# Design review of a minibinder against a Paracoccaceae thiol-disulfide oxidoreductase

The starting design was an 84-residue helical minibinder against a thiol-disulfide oxidoreductase from a Paracoccaceae bacterium, or possibly one domain of that protein. All structures and binding outcomes described here came from computational prediction, and none was measured.

Target sequence: MEKKLEIIYNENCPVCRFEINHYKTYAAKKNLSIKFIDLNNVDLKKWNLTKDKAAQRLYAFDQGKKYEGVSAFNILWSKMPRYKFLAFIVQIPILNKASNITYDKILAPIIYKMHLKRELKKSINAKATR

Starting binder: SSEEIKAGIKIARILIKLLKEAMKIKKKTASEEINKDLDKLMKEFEETLDKIEELLKKGSEKAAEYLVMFFFLFLHKFAVLNDN

This is the structural model for those sequences.
Amino acid sequence: MEKKLEIIYNENCPVCRFEINHYKTYAAKKNLSIKFIDLNNVDLKKWNLTKDKAAQRLYAFDQGKKYEGVSAFNILWSKMPRYKFLAFIVQIPILNKASNITYDKILAPIIYKMHLKRELKKSINAKATR
Amino acid sequence: SSEEIKAGIKIARILIKLLKEAMKIKKKTASEEINKDLDKLMKEFEETLDKIEELLKKGSEKAAEYLVMFFFLFLHKFAVLNDN
């Protein structure tokens, strides 16, 4: 019995939910063996992650191997026929480097800052209701 | 931050420019209908980035969210176009 590809994402992040829902819908339609795991509903110790780390980047686990950031997207894309050409393109060394810089220095920090704002707002509201 | 969003817009415009160059090769072998769809898509991408840039100039916090959404939509549109 082979382990499914597991994707750890943040359902409370609207842009992340938007993206992952596209993959979920496609994977379900094509009956692909991919498990999408909301970091908010699970004990992450199995994956050796904290919730804070998991909110900073996309994580993927395939055949016991851990992938993060662009490499997590790449392994996910490689399992989905529609996205295989994209997976191939991003593996080209120059494009891979550019993709990693773009995600790590621009997109992921923006997403993480939005996440921190949501967490702060929840903390303030929780104190207000006590 | 504003710096991250500006850098993201710049990278997105470079990405579109590179895709346009790659499309020159594909256009030699693609149907006229496919070529029209590709041109329309590139124009829509540029217009979307112009709107994000306007939001940034107005100080709207929505610019960051829309920039991330742009990159995700770009990936999905690109994938659909290459879906066999």
């Amino acid at each position: 019995m082979e382990k499914k590809l597991e994707i750890i994402y943040n359902e409370n992040c609207p842009v992340c939910r938007f993206e992952i829902n596209h993959y979920k819908t496609y994977a379900a339609k094509k009956n692909l063996s991919i498990k999408f795991i909301d970091l908010n509903n699970v004990d992450l110790k199995k994956w050796n992650l904290t919730k804070d780390k998991a909110a900073q980047r996309l994580y993927a686990f395939d055949q016991g191997k851990k992938y993060e950031g662009v490499s997590a997207f790449n392994i996910l894309w490689s399992k989905m026929p529609r996205y295989k050409f994209l997976a191939f393109i991003v593996q080209i060394p120059i494009l891979n480097k550019a993709s990693n810089i773009t995600y790590d220095k621009i997109l992921a920090p923006i997403i993480y800052k939005m996440h921190l704002k949501r967490e702060l707002k929840k903390s303030i509201n929780a104190k207000a209701t006590r | 931050s504003s710096e991250e969003i500006k850098a993201g817009i710049k990278i997105a415009r470079i990405l579109i420019k590179l895709l346009k160059e790659a499309m020159k090769i594909k256009k030699k072998t693609a149907s006229e209908e496919i070529n029209k769809d590709l041109d329309k898509l590139m124009k829509e991408f540029e217009e979307t980035l112009d709107k994000i840039e306007e939001l940034l100039k107005k100080g709207s916090e929505k610019a960051a969210e829309y920039l991330v959404m742009f990159f995700f939509l770009f990936l999905h549109k690109f994938a659909v176009l290459n879906d066999n």

The binder sat mainly on its third helix. Val68, Met69, Phe71 and Phe72 covered a hydrophobic patch formed by the target's Val15, Phe18, Leu107, Ile110 and Ile111. Further along, the binder's His76 hydrogen-bonded to target Tyr83, and its Asp83 formed a salt bridge with target Arg82. From helix 1, Ile11 met target Thr102 and Glu4 paired with target Lys113. Each step edited the binder and was compared with the parent, the best design up to that point.

Step 1. Tyrosine went in place of Ala22, a helix 1 residue with no lasting contact with the target. The design ranked better and became the parent. Tyr22 made no lasting contact either, so the interface did not explain the gain. An effect on the binder's own packing was one possibility.

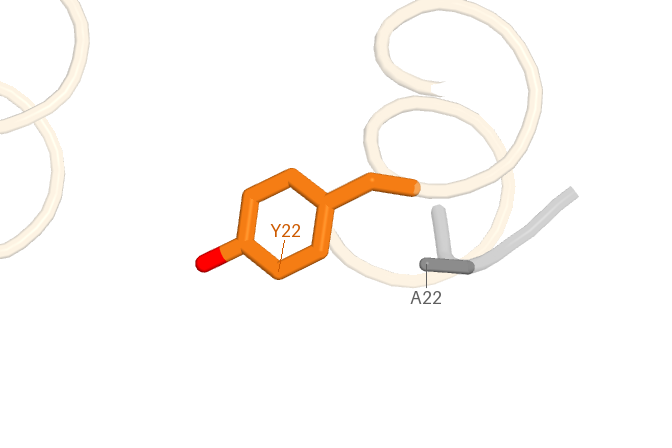
Tyrosine (orange) in place of Ala22 (gray), with no target residue, blue in these close-ups, near enough to be drawn. Here and below, any dashes link polar atoms that lie close in one sampled model; the text follows the consensus of the predictions, so the two can differ.

Step 2. Isoleucine was put in place of Glu4, the helix 1 partner of target Lys113. This was predicted to be very damaging and was dropped. Ile4 lay against target Ile106, and the binder's Ala64 and Ala79 gained packing, but its Ile11 slipped off target Thr102. In this parent, the new hydrophobic contacts apparently did not offset losing that contact and the salt bridge.

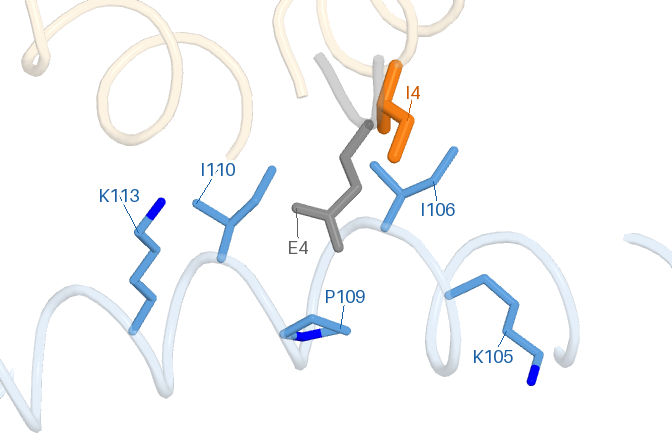
Isoleucine in place of Glu4, with target Ile106, Ile110 and Lys113.

Step 3. Histidine went in place of both Glu4 and Phe72, isoleucine in place of Ala64, and aspartate in place of Glu65. Glu4 had paired with target Lys113, and Phe72 had nestled among target Val15, Phe18, Glu19 and Ile111, while the other two only grazed the target. The combination ranked far worse and was discarded. It could not be docked reliably. A polar ring in the hydrophobic patch was a plausible cause, though not an isolated one.

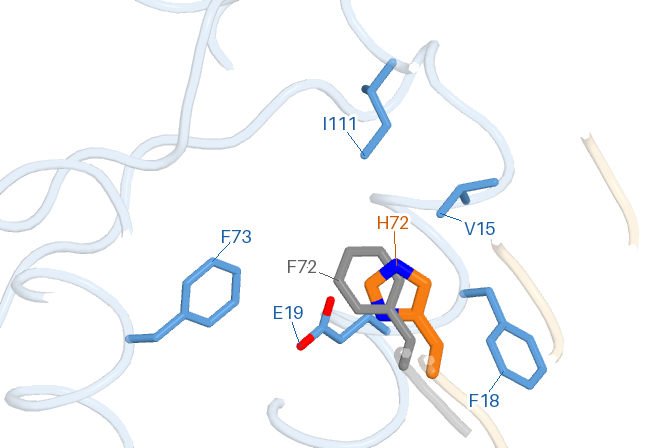
Histidine in place of Phe72, with target Val15, Phe18, Glu19 and Ile111.

Step 4. Alanine in place of Val80 shortened a helix 3 side chain that had rested on target Arg82. The edit was predicted to be tolerated, without gain, and the parent stayed. Ala80 only brushed the arginine, which suggested that this contact contributed little.

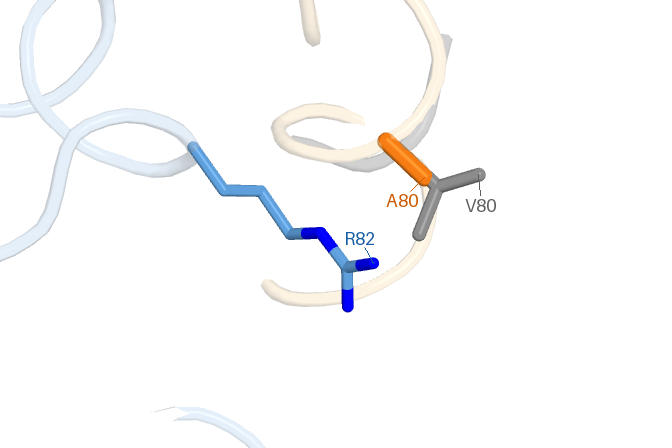
Alanine in place of Val80, beside target Arg82.

Step 5. Serine went in place of Ile11, which had leaned on target Thr102 from helix 1. The design was inferior by the score and was not kept. Ser11 just skimmed target Thr102 and Ile106, and was probably too small and polar to cover the surface that isoleucine had buried.

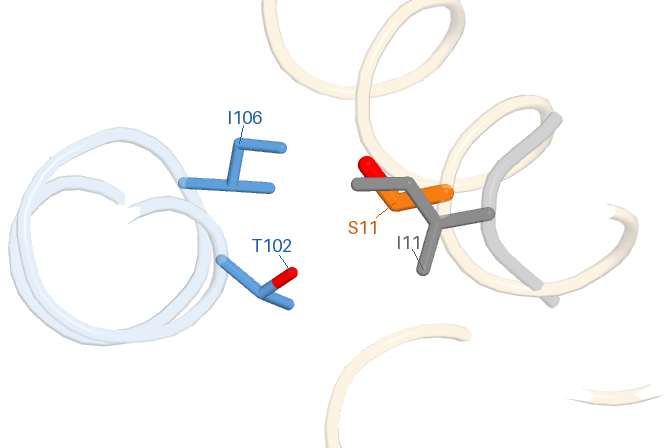
Serine in place of Ile11, with target Thr102 and Ile106.

Step 6. Helix 3 received isoleucine in place of both Met69 and Phe78, aspartate in place of Phe71, and methionine in place of Ala79. On the target, Met69 had met Val15 and Phe18; Phe78, Phe85 and Ile89; Phe71, Thr102 and Leu107; and Ala79, Arg82 and Tyr83. The set was expected to hurt badly and was dropped. No dependable binding arrangement emerged. Burying a charge at position 71 may have been costly, but the edits could not be separated.

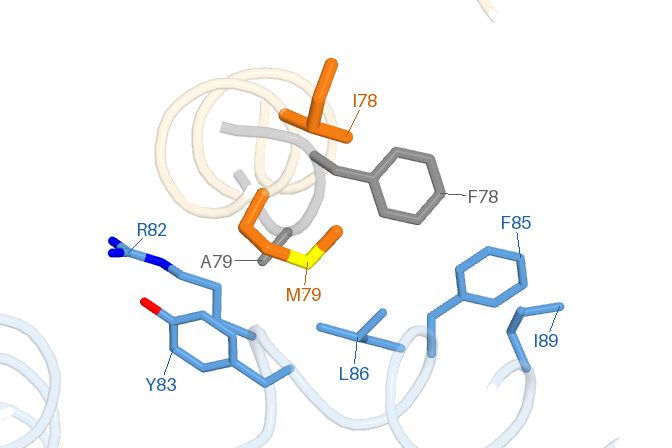
Methionine in place of Ala79 and isoleucine in place of Phe78, with target Tyr83, Phe85 and Ile89.

Step 7. Glutamate went in place of Ala7, tyrosine in place of Glu61, and tryptophan in place of both Glu65 and Asp83. Ala7 and Glu65 had touched the target lightly, while Glu61 and Asp83 had formed salt bridges with target Lys117 and Arg82. The parent stayed, as the variant ranked far worse. Its position on the target was uncertain. Trading acidic partners of basic residues for bulky rings may have contributed.

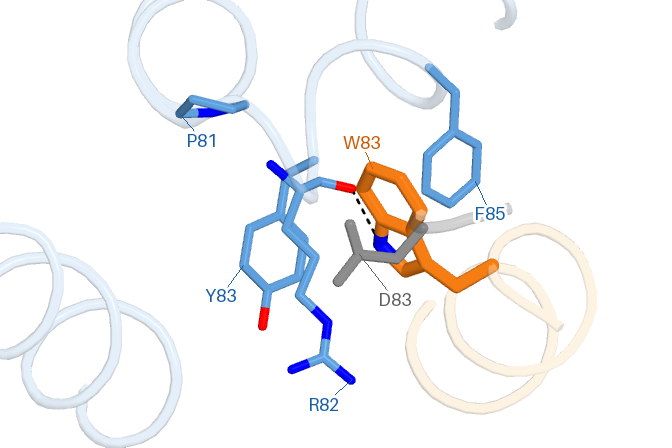
Tryptophan in place of Asp83, with target Arg82, Tyr83 and Phe85.

Step 8. Helix 3 took glutamine in place of Met69, methionine in place of Phe72, serine in place of Leu73, and lysine in place of Asn82. The first three had all touched target Phe18, Leu73 only lightly, and Asn82 had rested on target Phe85. The result was far inferior by the score and was set aside. Gln69 only grazed target Val15 and Phe18, and Met72 shifted to target Glu19 and Phe73. Ser73 skimmed target Glu19, while Lys82 retained the Phe85 contact. Together, the edits probably left the hydrophobic patch poorly covered.

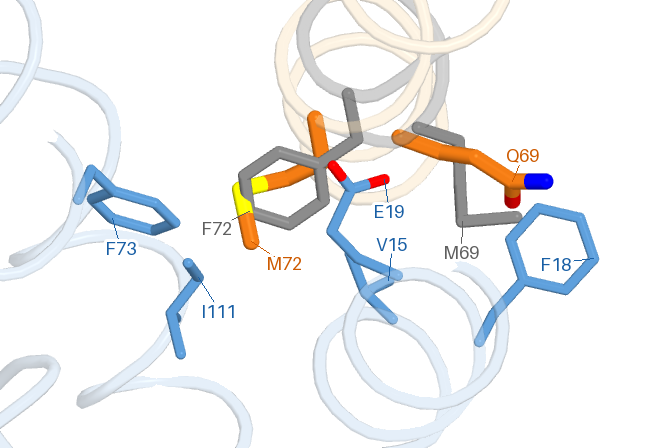
Methionine in place of Phe72 and glutamine in place of Met69, with target Val15, Phe18, Glu19 and Phe73.

Step 9. Glycine went in place of Ser1, leucine in place of Glu4, methionine in place of Ile11, and aspartate in place of Phe71. Ser1 had brushed target Lys113 beside the Glu4 salt bridge, Ile11 and Phe71 had shared target Thr102, and Phe71 had also covered target Leu107. This combination was predicted to be highly damaging and was not adopted. Leu4 found target Ile106, but Gly1 lost touch, and Met11 and Asp71 made only glancing contacts. Weaker packing around target Thr102 and Leu107 was a likely contributor.

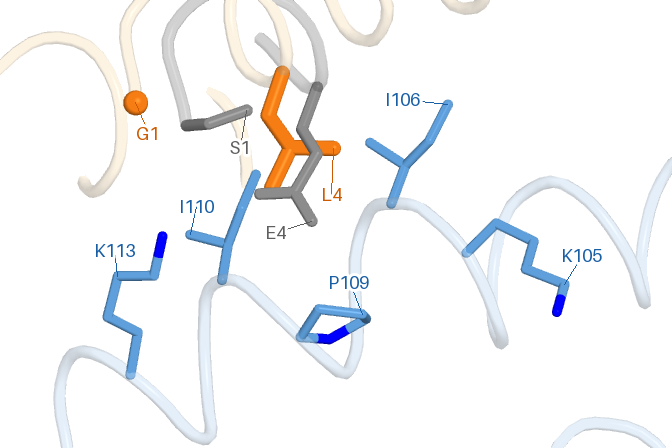
Leucine in place of Glu4 and glycine in place of Ser1, with target Ile106, Ile110 and Lys113.

Step 10. Methionine was tried in place of Leu73, which had grazed target Phe18 from helix 3. The design ranked about level with the parent, which stayed. Met73 settled more fully against that ring, so extra contact here seemed to be worth little.

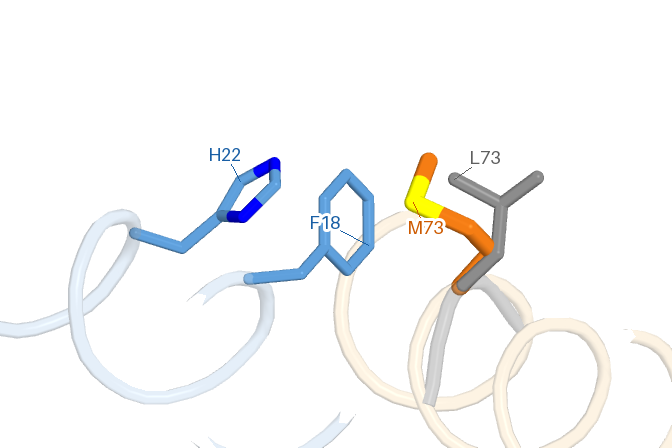
Methionine in place of Leu73, with target Phe18 and His22.

Step 11. Arginine went in place of Phe78, whose ring had lain against target Phe85 and Ile89. The edit was expected to hurt severely and was dropped. Arg78 still reached target Phe85 but no longer Ile89. A flexible, charged side chain was presumably a poor match for this nonpolar surface.

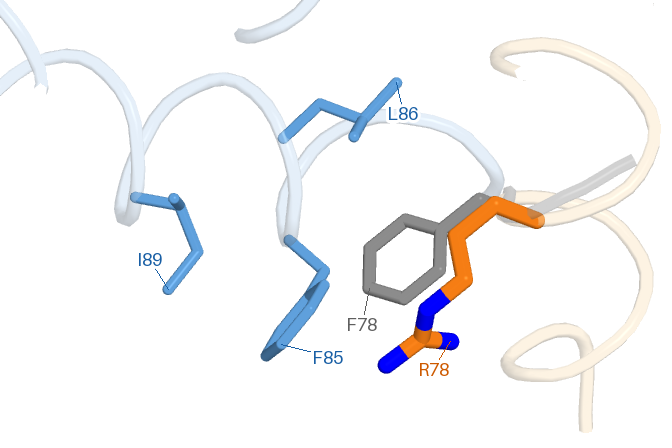
Arginine in place of Phe78, with target Phe85, Leu86 and Ile89.

Step 12. The edits were tyrosine in place of Phe72, glutamine in place of Leu75, tryptophan in place of Ala79, and serine in place of Asn82. Phe72 had occupied the central patch, and Leu75 had met target Trp77 and Leu86. Ala79 had sat against target Arg82 and Tyr83, and Asn82 against target Phe85. The variant ranked far worse and was discarded. It had no trustworthy placement, so added polarity at 72 and 75 and crowding at 79 remained only candidate causes.

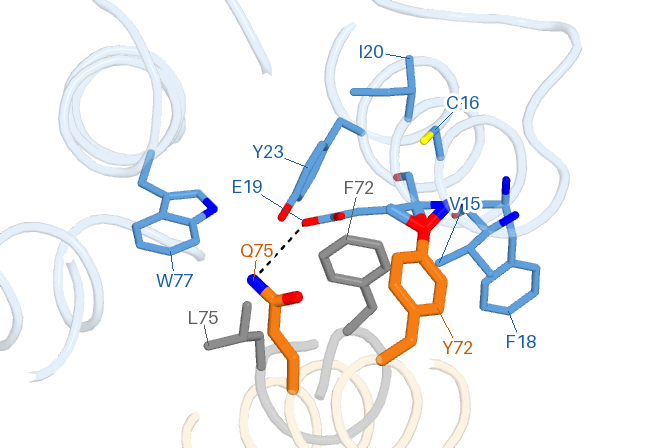
Tyrosine in place of Phe72 and glutamine in place of Leu75, with target Val15, Phe18, Tyr23 and Trp77.

Step 13. Alanine went in place of Gly8, in helix 1 and just within reach of target Ile106. It ranked worse, and the parent stayed. Ala8 touched that residue just as lightly. The binder's Glu65 and Leu73 gained packing, but its Phe71 left target Thr102, so the added methyl group may have nudged the binder into a less favorable seat.

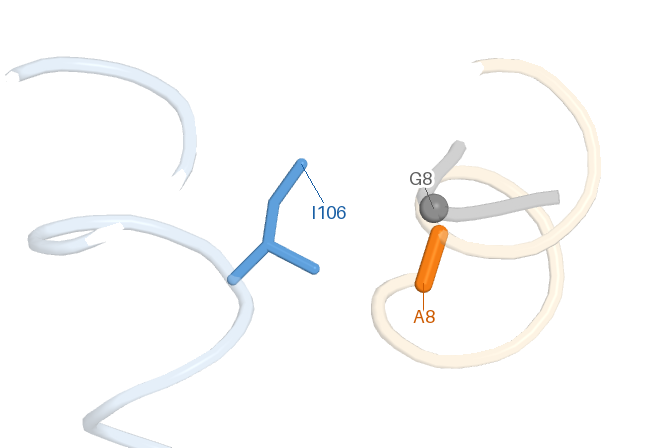
Alanine in place of Gly8, beside target Ile106.

Step 14. Isoleucine went in place of Glu4, asparagine in place of Asp37, alanine in place of Tyr66, and tyrosine in place of Met69. Glu4 had paired with target Lys113 and Met69 had covered target Val15 and Phe18, while the other two had no persistent target contact. The combination was superior by the score and became the parent. Ile4 now reached both Ile106 and Ile110 of the target, and Tyr69 kept the methionine's partners. The binder's Glu65 and Leu73 closed onto target Met114 and Phe18, while Asn37 and Ala66 stayed clear. Since Ile4 alone had been very damaging in step 2, its accompanying edits evidently mattered. An aromatic ring beside target Phe18 may have helped, but no edit could be credited individually.

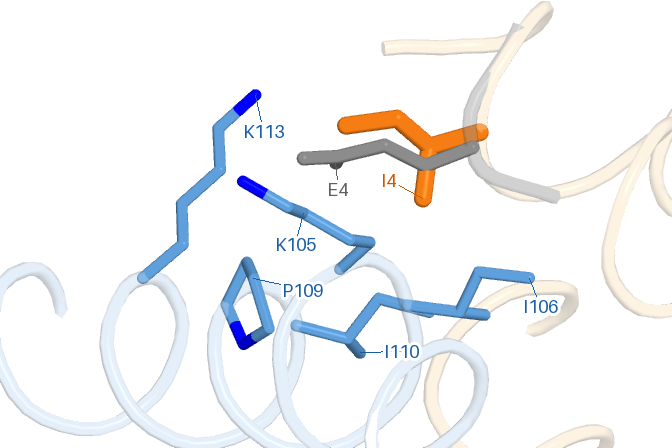
Isoleucine in place of Glu4, with target Ile106, Ile110 and Lys113.

Step 15. Proline was put in place of Ala64, which had rested on target Ile110 from helix 3. It was predicted to be tolerated but no better, and was not carried forward. Pro64 kept the contact, and the binder's Ile5 also reached that residue. Either small nonpolar side chain seemed adequate.

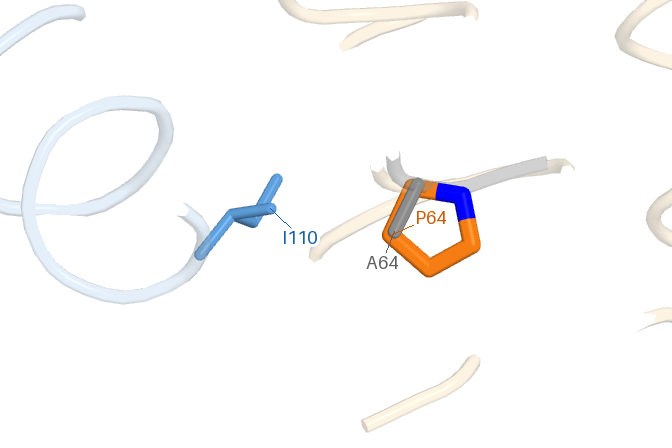
Proline in place of Ala64, beside target Ile110.

Step 16. Arginine went in place of Ser2, at the start of helix 1 and without a regular target partner. The ranking hardly moved, and the parent stayed. Arg2 found no partner either, probably leaving its charge in solvent.

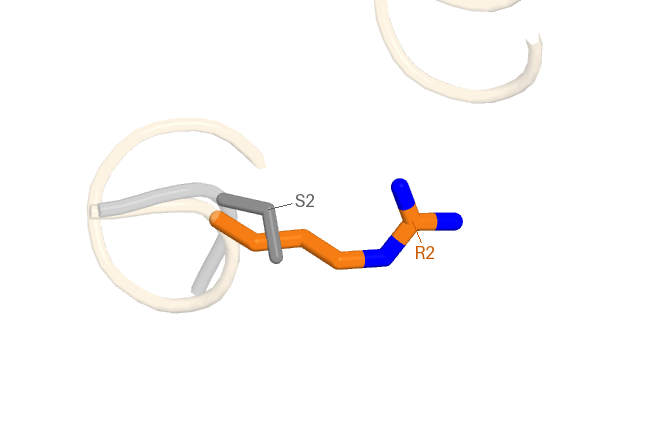
Arginine in place of Ser2, with no target residue near enough to be drawn.

Step 17. Phenylalanine was tried in place of Ile14, a helix 1 residue outside the interface. The two designs were comparable by the score, so the parent was retained. Phe14 also stayed off the target, and the binder apparently accommodated the ring.

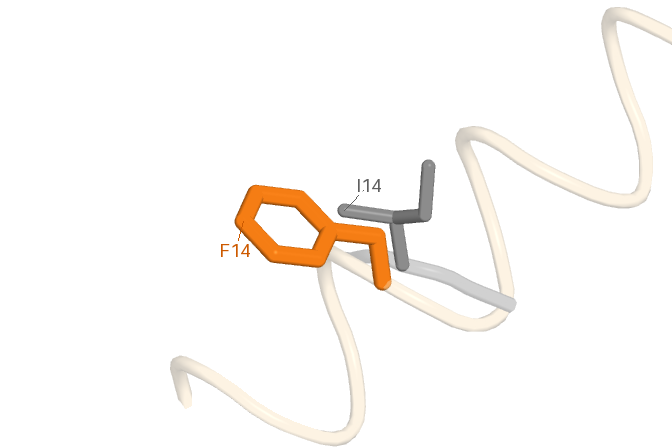
Phenylalanine in place of Ile14, with no target residue close enough to show.

Step 18. Arginine went in place of Lys40, in helix 2 and clear of the target. The edit was expected neither to help nor to hurt and was not kept. Arg40 preserved the charge and also stayed clear, which likely explained the tie.

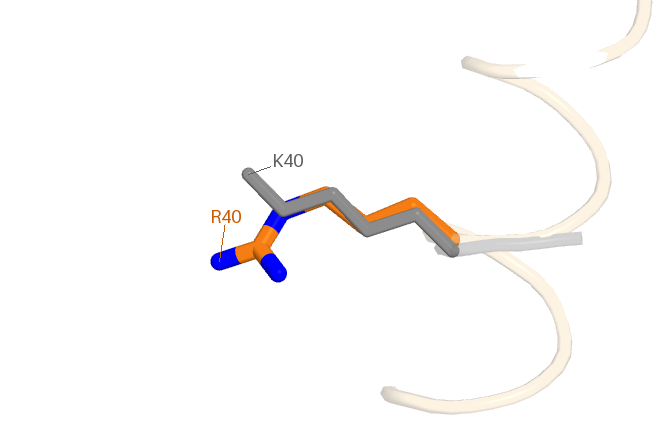
Arginine in place of Lys40, with no target residue within drawing range.

Step 19. Serine went in place of Ile11, aspartate in place of Glu65, tyrosine in place of Phe72, and methionine in place of Ala79. On the target, these had respectively met Thr102, Met114, the central patch including Ile111, and Arg82 with Tyr83. The design ranked far worse and was dropped. Ser11 hydrogen-bonded to target Thr102 and Asp65 kept its partner, but Tyr72 lost target Ile111 and Met79 exchanged target Arg82 for Leu86. The salt bridge from binder Glu61 to target Lys117 also broke. Ser11 had already hurt alone, and the disturbed packing of helix 3 probably added to the cost.

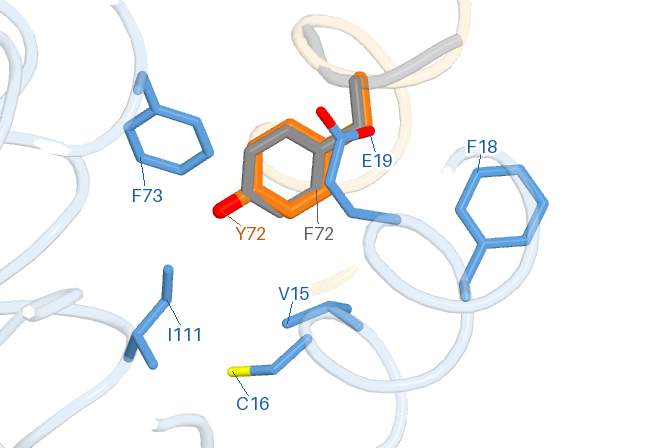
Tyrosine in place of Phe72, with target Val15, Phe18, Glu19 and Ile111.

The best design came from step 14. It ranked better than the start, had a confidently predicted interface, and carried Ile4, Tyr22, Asn37, Ala66 and Tyr69.

Final binder: SSEIIKAGIKIARILIKLLKEYMKIKKKTASEEINKNLDKLMKEFEETLDKIEELLKKGSEKAAEALVYFFFLFLHKFAVLNDN

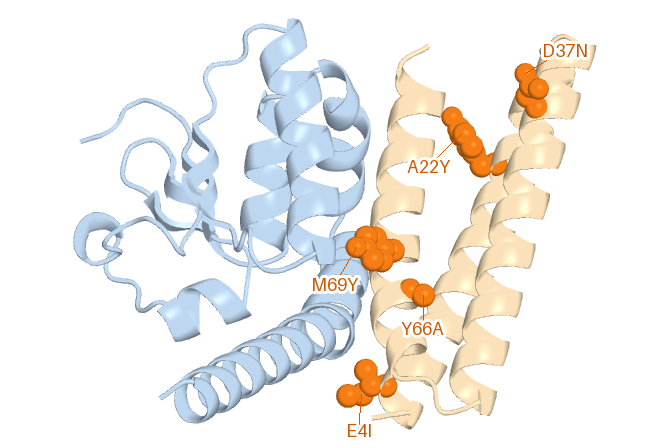
The final complex, with the target pale blue, the binder pale orange, and side chains that differ from the start as orange spheres.

The predictions favored a binder with a continuous hydrophobic face on helix 3. Val68, Tyr69, Phe71 and Phe72 covered the target around Val15, Phe18, Leu107 and Ile111, while Leu75 and Phe78 covered its Trp77, Leu86, Phe85 and Ile89. Single edits supported a nonpolar ring at binder position 78, isoleucine at 11 and glycine at 8. Ile4 was favored only together with the other step 14 edits. The best model also kept His76 hydrogen-bonded to target Glu19 and Tyr83, and acidic residues at 61 and 83 opposite target Lys117 and Arg82.

The predictions argued against a charge at binder position 78 or a small polar residue at 11. They also disfavored aspartate at 71, replacing Phe72, and enlarging Ala79, though these were only tested in combinations. Binder positions 2, 14, 40, 64, 73 and 80 each accepted the single edit tried, with no predicted gain.